Designing a nanobody against a ProQ/FINO family protein

The surface this nanobody covers is made of helices and neighbouring loops on a ProQ/FINO family protein from Providencia alcalifaciens. It offers nonpolar side chains, exposed backbone and an acidic glutamate.

Target sequence: MSLEEAIAVLSEYSPNLFPNGQLRPMAIGTRGALFADKKEQELSISYKKIKRCLAAISHSVKYRTTIMPDAVRFDKDGQPSGVVTELDVADTLKRIQKLAK

Starting nanobody: QVQLVESGGRLVQTGGSLRLSCAASGDTFSIRAIGWFRQAPGKEREFVAAIFWSTGSPYYADSVAGRFTISRDNAKNTVALQMNSLKPEDTAIYYCAAKGLDSSGNPEIYWGQGTQVTVSS

Predicted structure:
């Protein structure tokens, strides 16, 4: 699944997670919040597809570039929910193996 | 925009030491973290070390922990990588990289051109 495809799928069901398709740090617990929405709203997207979309996004270089020290994390409703820590940034740096051209 | 220039790469013997330097210029107030990556022939680029701009906190790859030290120089716009106990597997092009914001305030990674480090047996 491509990054662009994953963003489009999640934006259909949670339009405030990435406004205008622009990646930014997600709140801790976003997967659980999206799972709860699927269950409570009886959304047609599967739990497996939600996980695939989140994996494609979180593993992408583009998303990992947004993980900046003290950047605000946003929940699925677009509200501030936590901040990126130095350990978060260090972990994303350790995972960059392929650079964007 | 941020420009990064590496220096200090050269040929050294196994067990030797080397100090790399990275000079940052341009919109340096936008920098949040700066560090080093390396790329050996036929391999993917890998993380080596990073230092956070405001706190000075260092972070290292497991393969270099205890041997390499990243530090911020007195000028505050330069970062050094002290490499001790060098091994042939440390042979690579070393790239300076910075995480910062572009002119629109969007997250970005900036890269230097690289400096060659060669460790002979």
């Amino acid at each position: 699944m491509s990054l662009e495809e994953a963003i489009a799928v999640l934006s259909e069901y949670s339009p405030n997670l990435f406004p205008n398709g622009q990646l930014r740090p997600m709140a801790i617990g976003t997967r659980g919040a999206l799972f709860a929405d699927k269950k409570e709203q009886e959304l047609s997207i599967s739990y497996k597809k939600i996980k695939r979309c989140l994996a494609a996004i979180s593993h992408s270089v583009k998303y990992r570039t947004t993980i900046m020290p003290d950047a605000v994390r946003f929940d699925k409703d677009g509200q501030p929910s936590g901040v990126v820590t130095e350990l978060d940034v260090a972990d994303t740096l350790k995972r960059i193996q392929k650079l964007a051209k | 925009q941020v420009q990064l220039v590496e220096s200090g790469g050269r040929l050294v013997q196994t067990g030797g030491s080397l100090r790399l330097s990275c000079a940052a210029s341009g919109d340096t107030f936008s920098i949040r973290a700066i560090g080093w990556f390396r790329q050996a022939p036929g391999k993917e680029r890998e993380f080596v070390a990073a230092i956070f701009w405001s706190t000075g906190s260092p972070y290292y790859a497991d393969s270099v922990a205890g041997r390499f030290t990243i530090s911020r120089d007195n000028a505050k716009n330069t970062v050094a990588l002290q490499m001790n106990s060098l091994k042939p597997e440390d042979t690579a092009i070393y790239y300076c990289a910075a995480k910062g914001l572009d002119s629109s305030g969007n997250p970005e990674i900036y890269w230097g051109q690289g400096t060659q480090v060669t460790v002979s047996s």

Nothing here has been tested at the bench, so all structures and effects on binding are a model's predictions. Residues are numbered sequentially along each chain, not by an antibody scheme. Each step changes the nanobody, starting from the best design so far.

Step 1. What happens with asparagine in place of Arg32, phenylalanine in place of Tyr59, tyrosine in place of Gly100 and alanine in place of Ile109? Result: The variant ranks worse. In the starting design, Arg32 lies against target Met68 and Pro69, Tyr59 against target Glu86, Leu87 and Ala90, and Ile109 against target Thr65, while Gly100 grazes Met68. The variant has no reliable placement, and no single change can be blamed.

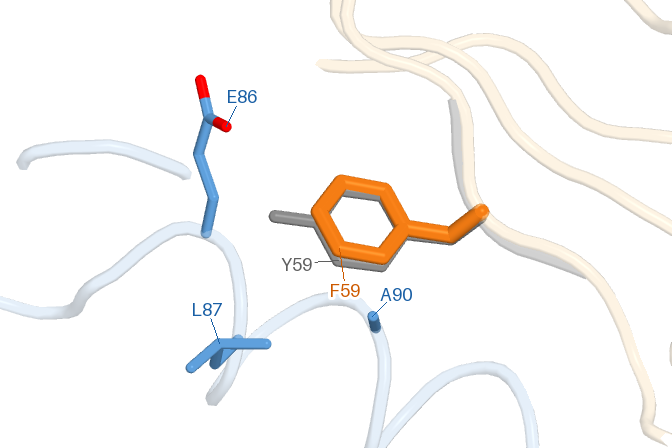
Phenylalanine (orange) in place of Tyr59 (gray), overlaid on the earlier pose, with target Glu86, Leu87 and Ala90 (blue). The close-ups each come from a single predicted structure, whose polar contacts are dashed; the text follows the consensus of the predictions, so the two can differ.

Step 2. How does CDR2 take isoleucine in place of Phe52? Result: The change is predicted to be deleterious. The phenylalanine ring rests on target Pro69, Glu86 and Val89. A smaller, branched side chain may cover that patch less well in this setting, though its position is uncertain.

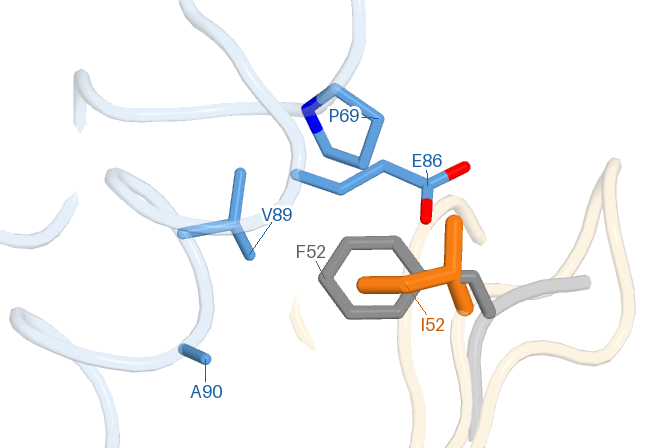
Isoleucine in place of Phe52, with target Pro69, Glu86, Val89 and Ala90.

Step 3. What about leucine in place of Gly100, in CDR3? Result: This design is predicted to bind more weakly. Glycine only brushes target Met68, and the leucine variant finds no clear binding arrangement. The loop may need glycine's small size or backbone freedom.

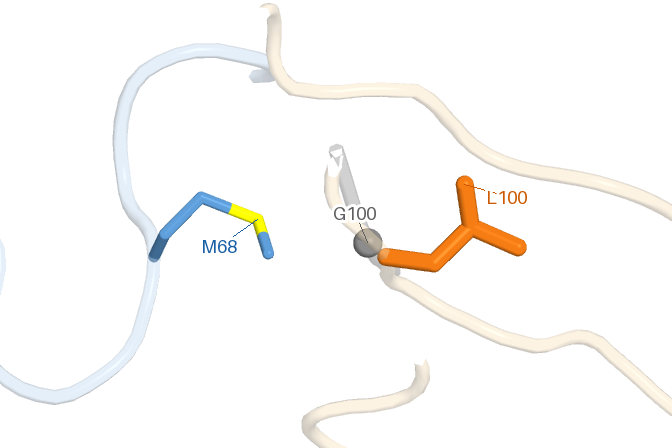
Leucine in place of Gly100, with target Met68.

Step 4. What does arginine in place of Asn106 do? Result: It is predicted to be neutral and is not kept. This CDR3 asparagine has no lasting contact with the target, and the longer arginine just reaches target Gln22. Elsewhere, framework Arg45 loses its contact with target Leu99.

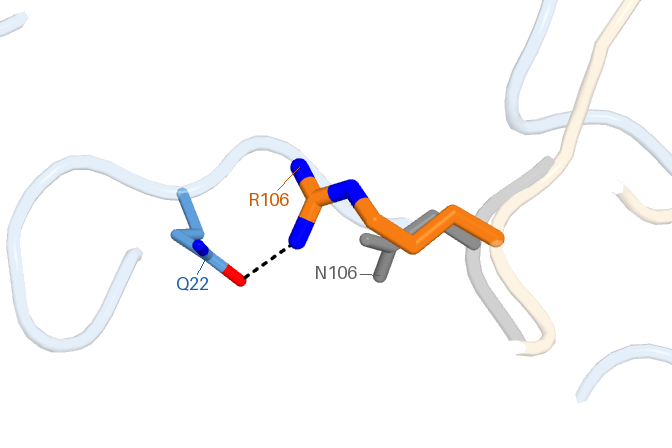
Arginine in place of Asn106, with target Gln22.

Step 5. And next door, asparagine in place of Pro107? Result: The change is predicted to destabilize the complex. Proline sits against target Thr65, Thr66 and Met68. The new contacts cannot be trusted, but a polar amide plausibly suits this partly nonpolar spot less well than a compact hydrocarbon ring.

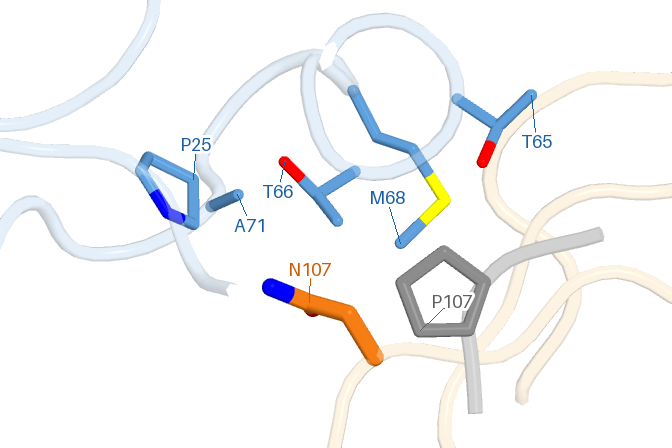
Asparagine in place of Pro107, with target Thr65, Thr66, Met68 and nearby residues.

Step 6. How does CDR1 respond to threonine in place of Arg32? Result: The design ranks worse. Arginine lies along target Met68 and Pro69, a reminder that a long charged side chain also supplies packing surface. Threonine may be too short for that role, although the model cannot settle where this variant sits.

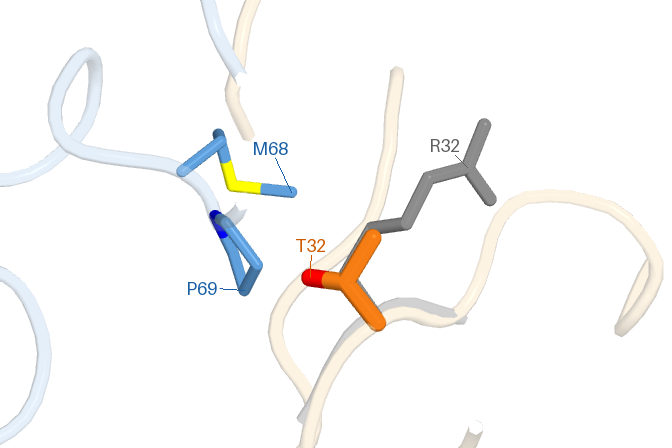
Threonine in place of Arg32, overlaid on the earlier pose, with target Met68 and Pro69.

Step 7. What would you expect from proline in place of Gly100? Result: It is predicted to be deleterious. Glycine's light touch on target Met68 gives way to an uncertain arrangement. Proline restricts the backbone and, like leucine, adds bulk, so either flexibility or space could be at issue.

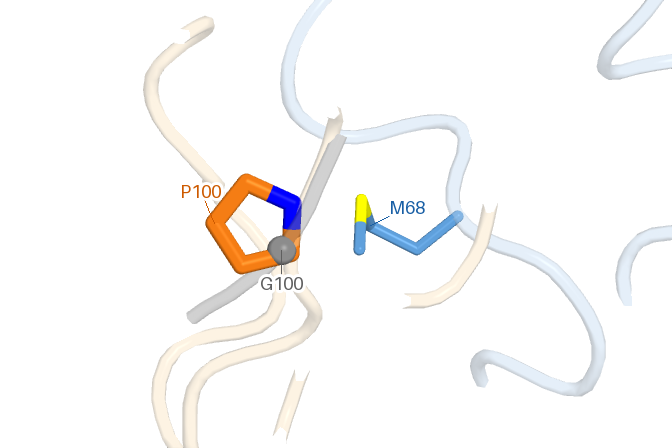
Proline in place of Gly100, overlaid on the earlier pose, with target Met68.

Step 8. What comes of combining asparagine in place of Arg32, alanine in place of Ser57, serine in place of Gly100 and glycine in place of Pro107? Result: The combination ranks worse, leaving the starting nanobody as the best design so far. Alanine lacks the hydroxyl with which Ser57 can hydrogen-bond to target Glu86, and the other changes all alter residues around target Met68. Without a dependable structure or separate tests, their effects stay entangled.

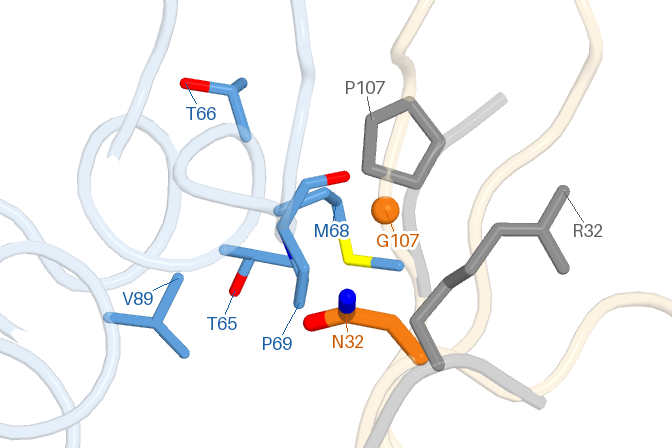
Glycine in place of Pro107 and asparagine in place of Arg32, overlaid on the earlier pose, with target Thr65, Thr66, Met68, Pro69 and Val89.

Step 9. What comes of isoleucine in place of Phe52, tyrosine in place of Leu101, arginine in place of Asn106 and leucine in place of Ile109? Result: This design ranks far better, and all four changes are carried forward. Tyr101 rests against target Met68, which Leu101 only skims, and Leu109 meets target Ile96 where Ile109 meets target Thr65. Ile52 keeps the phenylalanine's partners, and Arg106 grazes target Gln22. An aromatic ring against methionine is often favorable, but no change can take sole credit. Since Ile52 alone ranks worse and Arg106 alone is neutral, the gain presumably involves Tyr101, Leu109 or the combination.

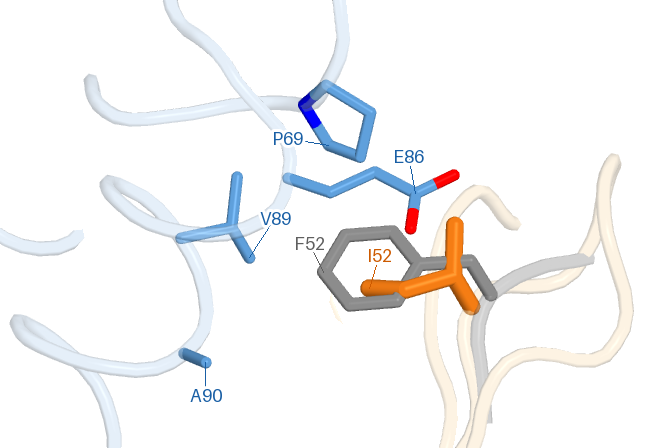
Isoleucine in place of Phe52, shown beside target Pro69, Glu86, Val89 and Ala90.

Step 10. On this new background, what does aspartate in place of Lys99 do? Result: It is predicted to destabilize the complex greatly. This CDR3 lysine hydrogen-bonds to the backbone of target Arg64 and Ile67 while lying against target Thr65, Met68 and Leu93. Short, negative aspartate cannot donate hydrogen bonds to carbonyl oxygens, which may be why no convincing complex emerges.

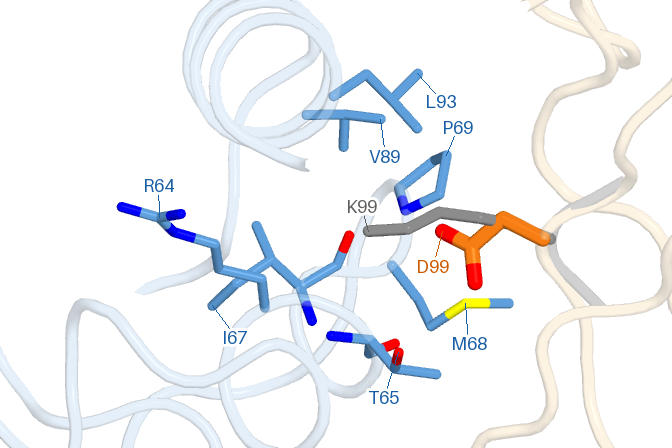
Aspartate in place of Lys99, overlaid on the earlier pose, with target Arg64, Thr65, Ile67, Met68 and Leu93.

Step 11. And arginine in place of Lys99? Result: The variant is predicted to bind much more weakly. The positive charge remains, but the bonds to target Arg64 and Ile67 cannot be confirmed in so uncertain a structure. Charge alone seems insufficient, and the broad, flat guanidinium may fit poorly where lysine's compact tip sits.

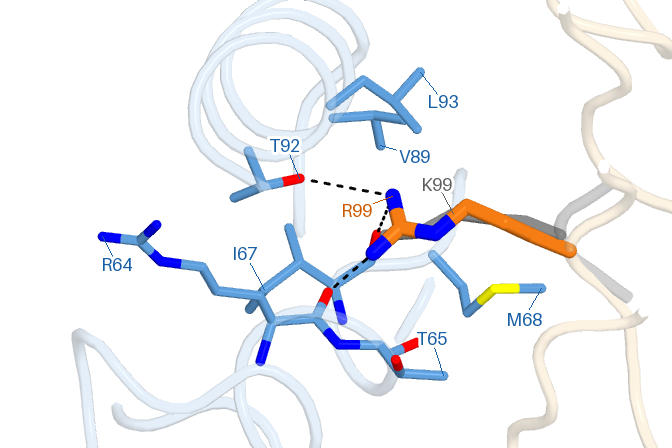
Arginine in place of Lys99, with target Arg64, Thr65, Ile67, Met68 and Leu93.

Step 12. How does alanine in place of Pro107 fare? Result: It ranks about the same, and proline stays. Alanine keeps the contacts with target Thr65 and Met68 but gives up Thr66. Set beside the asparagine result, this suggests that a small nonpolar side chain matters more than the ring itself.

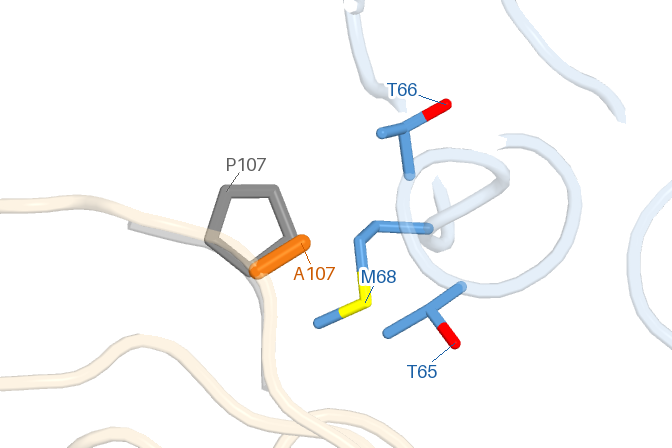
Alanine in place of Pro107, with target Thr65, Thr66 and Met68.

Step 13. What follows from isoleucine in place of Arg32, serine in place of Ala50, leucine in place of Tyr59 and lysine in place of Arg106? Result: The set is predicted to be strongly deleterious. In the best design so far, Tyr59 hydrogen-bonds to target Glu86, which leucine's side chain cannot do, and Arg32 covers target Met68 and Pro69. Ala50 and Arg106 only skim target Leu93 and Gln22, respectively. The variant cannot be placed reliably, so the cause remains open.

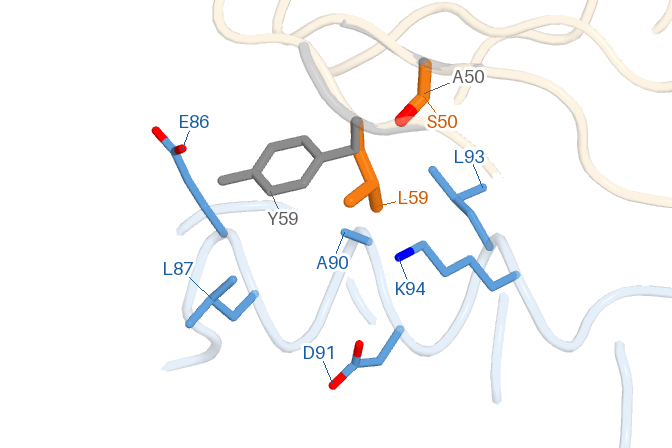
Leucine in place of Tyr59 and serine in place of Ala50, overlaid on the earlier pose, with target Glu86, Leu87, Ala90 and Leu93.

Step 14. What about asparagine in place of Ser57, tyrosine in place of Lys99, tryptophan in place of Tyr101 and leucine in place of Arg106? Result: The design ranks far worse. Yet Asn57 still bonds to target Glu86, Trp101 still meets target Met68, and Leu106 still grazes target Gln22. Tyr99 retains the backbone hydrogen bonds and even adds packing against target Ile67 and Val89. The contacts do not explain this outcome.

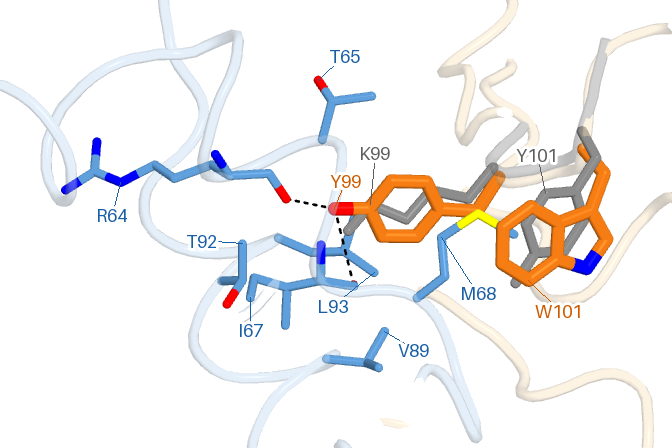
Tyrosine in place of Lys99 and tryptophan in place of Tyr101, with target Arg64, Ile67, Met68, Val89 and Leu93.

Step 15. What is the effect of valine in place of Ala33, in CDR1? Result: The change is predicted to be beneficial and joins the best design so far. Alanine makes no consistent contact, whereas valine reaches target Pro69 and Val89, probably filling a small nonpolar gap. That apparently outweighs the packing lost between binder Lys99 and target Leu93, and between binder Pro107 and target Met68.

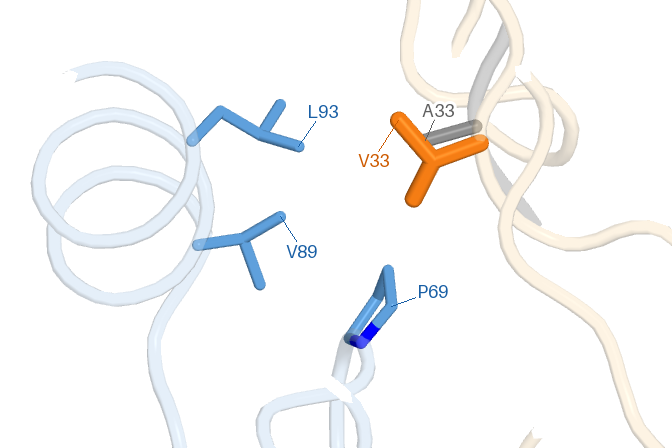
Valine in place of Ala33, with target Pro69, Val89 and Leu93.

Step 16. Where does glycine in place of Leu109 lead? Result: Binding is predicted to be much weaker. Leucine now touches target Val61, Thr65 and Ile96 only lightly, yet without it the complex is poorly defined. Such faint contacts hardly explain the size of the loss, so leucine may also help hold CDR3 in shape.

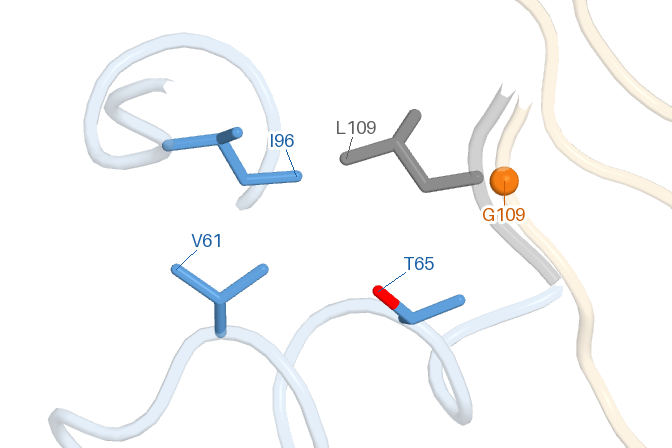
Glycine in place of Leu109, overlaid on the earlier pose, with target Val61, Thr65 and Ile96.

Step 17. What does glutamate in place of Tyr59 do in CDR2? Result: It is predicted to destabilize the complex severely. Tyrosine both bonds to and lies against target Glu86, while the new glutamate keeps only the contact with target Ala90. Binder Ser57 also loses its bond to Glu86, and framework Phe37 parts from target Leu93. Repulsion between the acidic side chains is a likely contributor.

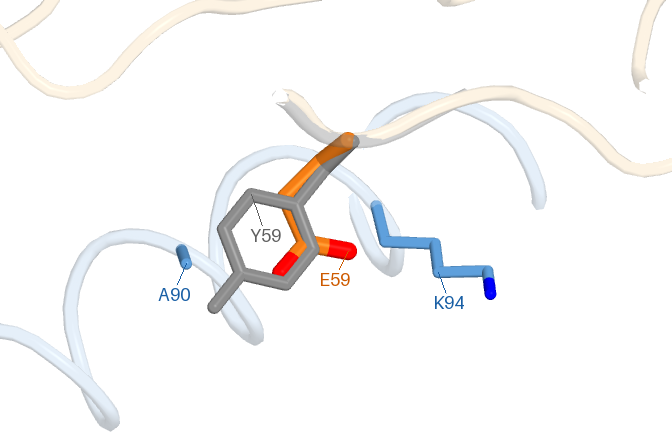
Glutamate in place of Tyr59, with the earlier binder overlaid on the new pose beside target Ala90 and Lys94.

Step 18. How does tryptophan in place of Gly100 turn out? Result: It ranks far worse, and glycine stays. No trustworthy structure shows what replaces the glancing contact with target Met68. As with leucine and proline, the loop seems to lack the room or the backbone geometry for this side chain.

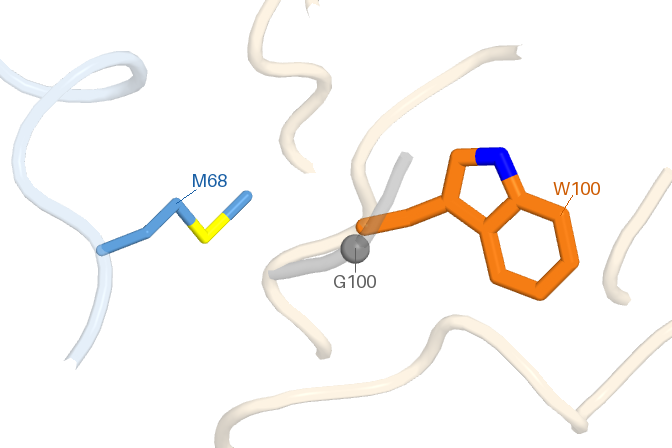
Tryptophan in place of Gly100, overlaid on the earlier pose, with target Met68.

The best design overall comes from step 15 and carries Val33, Ile52, Tyr101, Arg106 and Leu109. It ranks far better than the start, and its interface is predicted with moderate confidence.

Final nanobody: QVQLVESGGRLVQTGGSLRLSCAASGDTFSIRVIGWFRQAPGKEREFVAAIIWSTGSPYYADSVAGRFTISRDNAKNTVALQMNSLKPEDTAIYYCAAKGYDSSGRPELYWGQGTQVTVSS

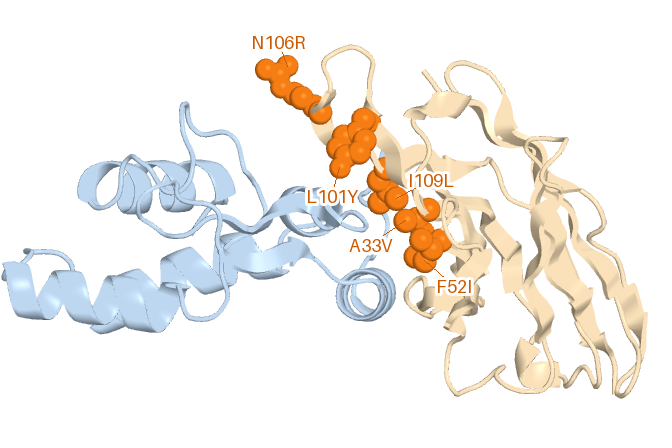
The whole final complex, with the target pale blue, the binder pale orange and the side chains that differ from the start as orange spheres.

So what does this target want from a binder? Along target Arg64 to Pro69, the predictions favor lysine at binder position 99 to bond with the backbone, the long arginine at 32, and proline or alanine at 107. They favor valine at 33 against target Pro69 and Val89. Tyr101, on target Met68, is supported only as part of a set with Ile52, Arg106 and Leu109.

Around target Glu86, the favored design offers neutral hydroxyl donors from binder Thr55, Ser57 and Tyr59. Its framework rings Phe37 and Phe47 cover target Leu93, although neither they nor Thr55 are varied here.

The predictions argue against an acid at binder position 59, aspartate or even arginine at 99, threonine at 32, asparagine at 107, glycine at 109, and isoleucine at 52 on its own. They also favor leaving Gly100 alone, however little of the target it touches.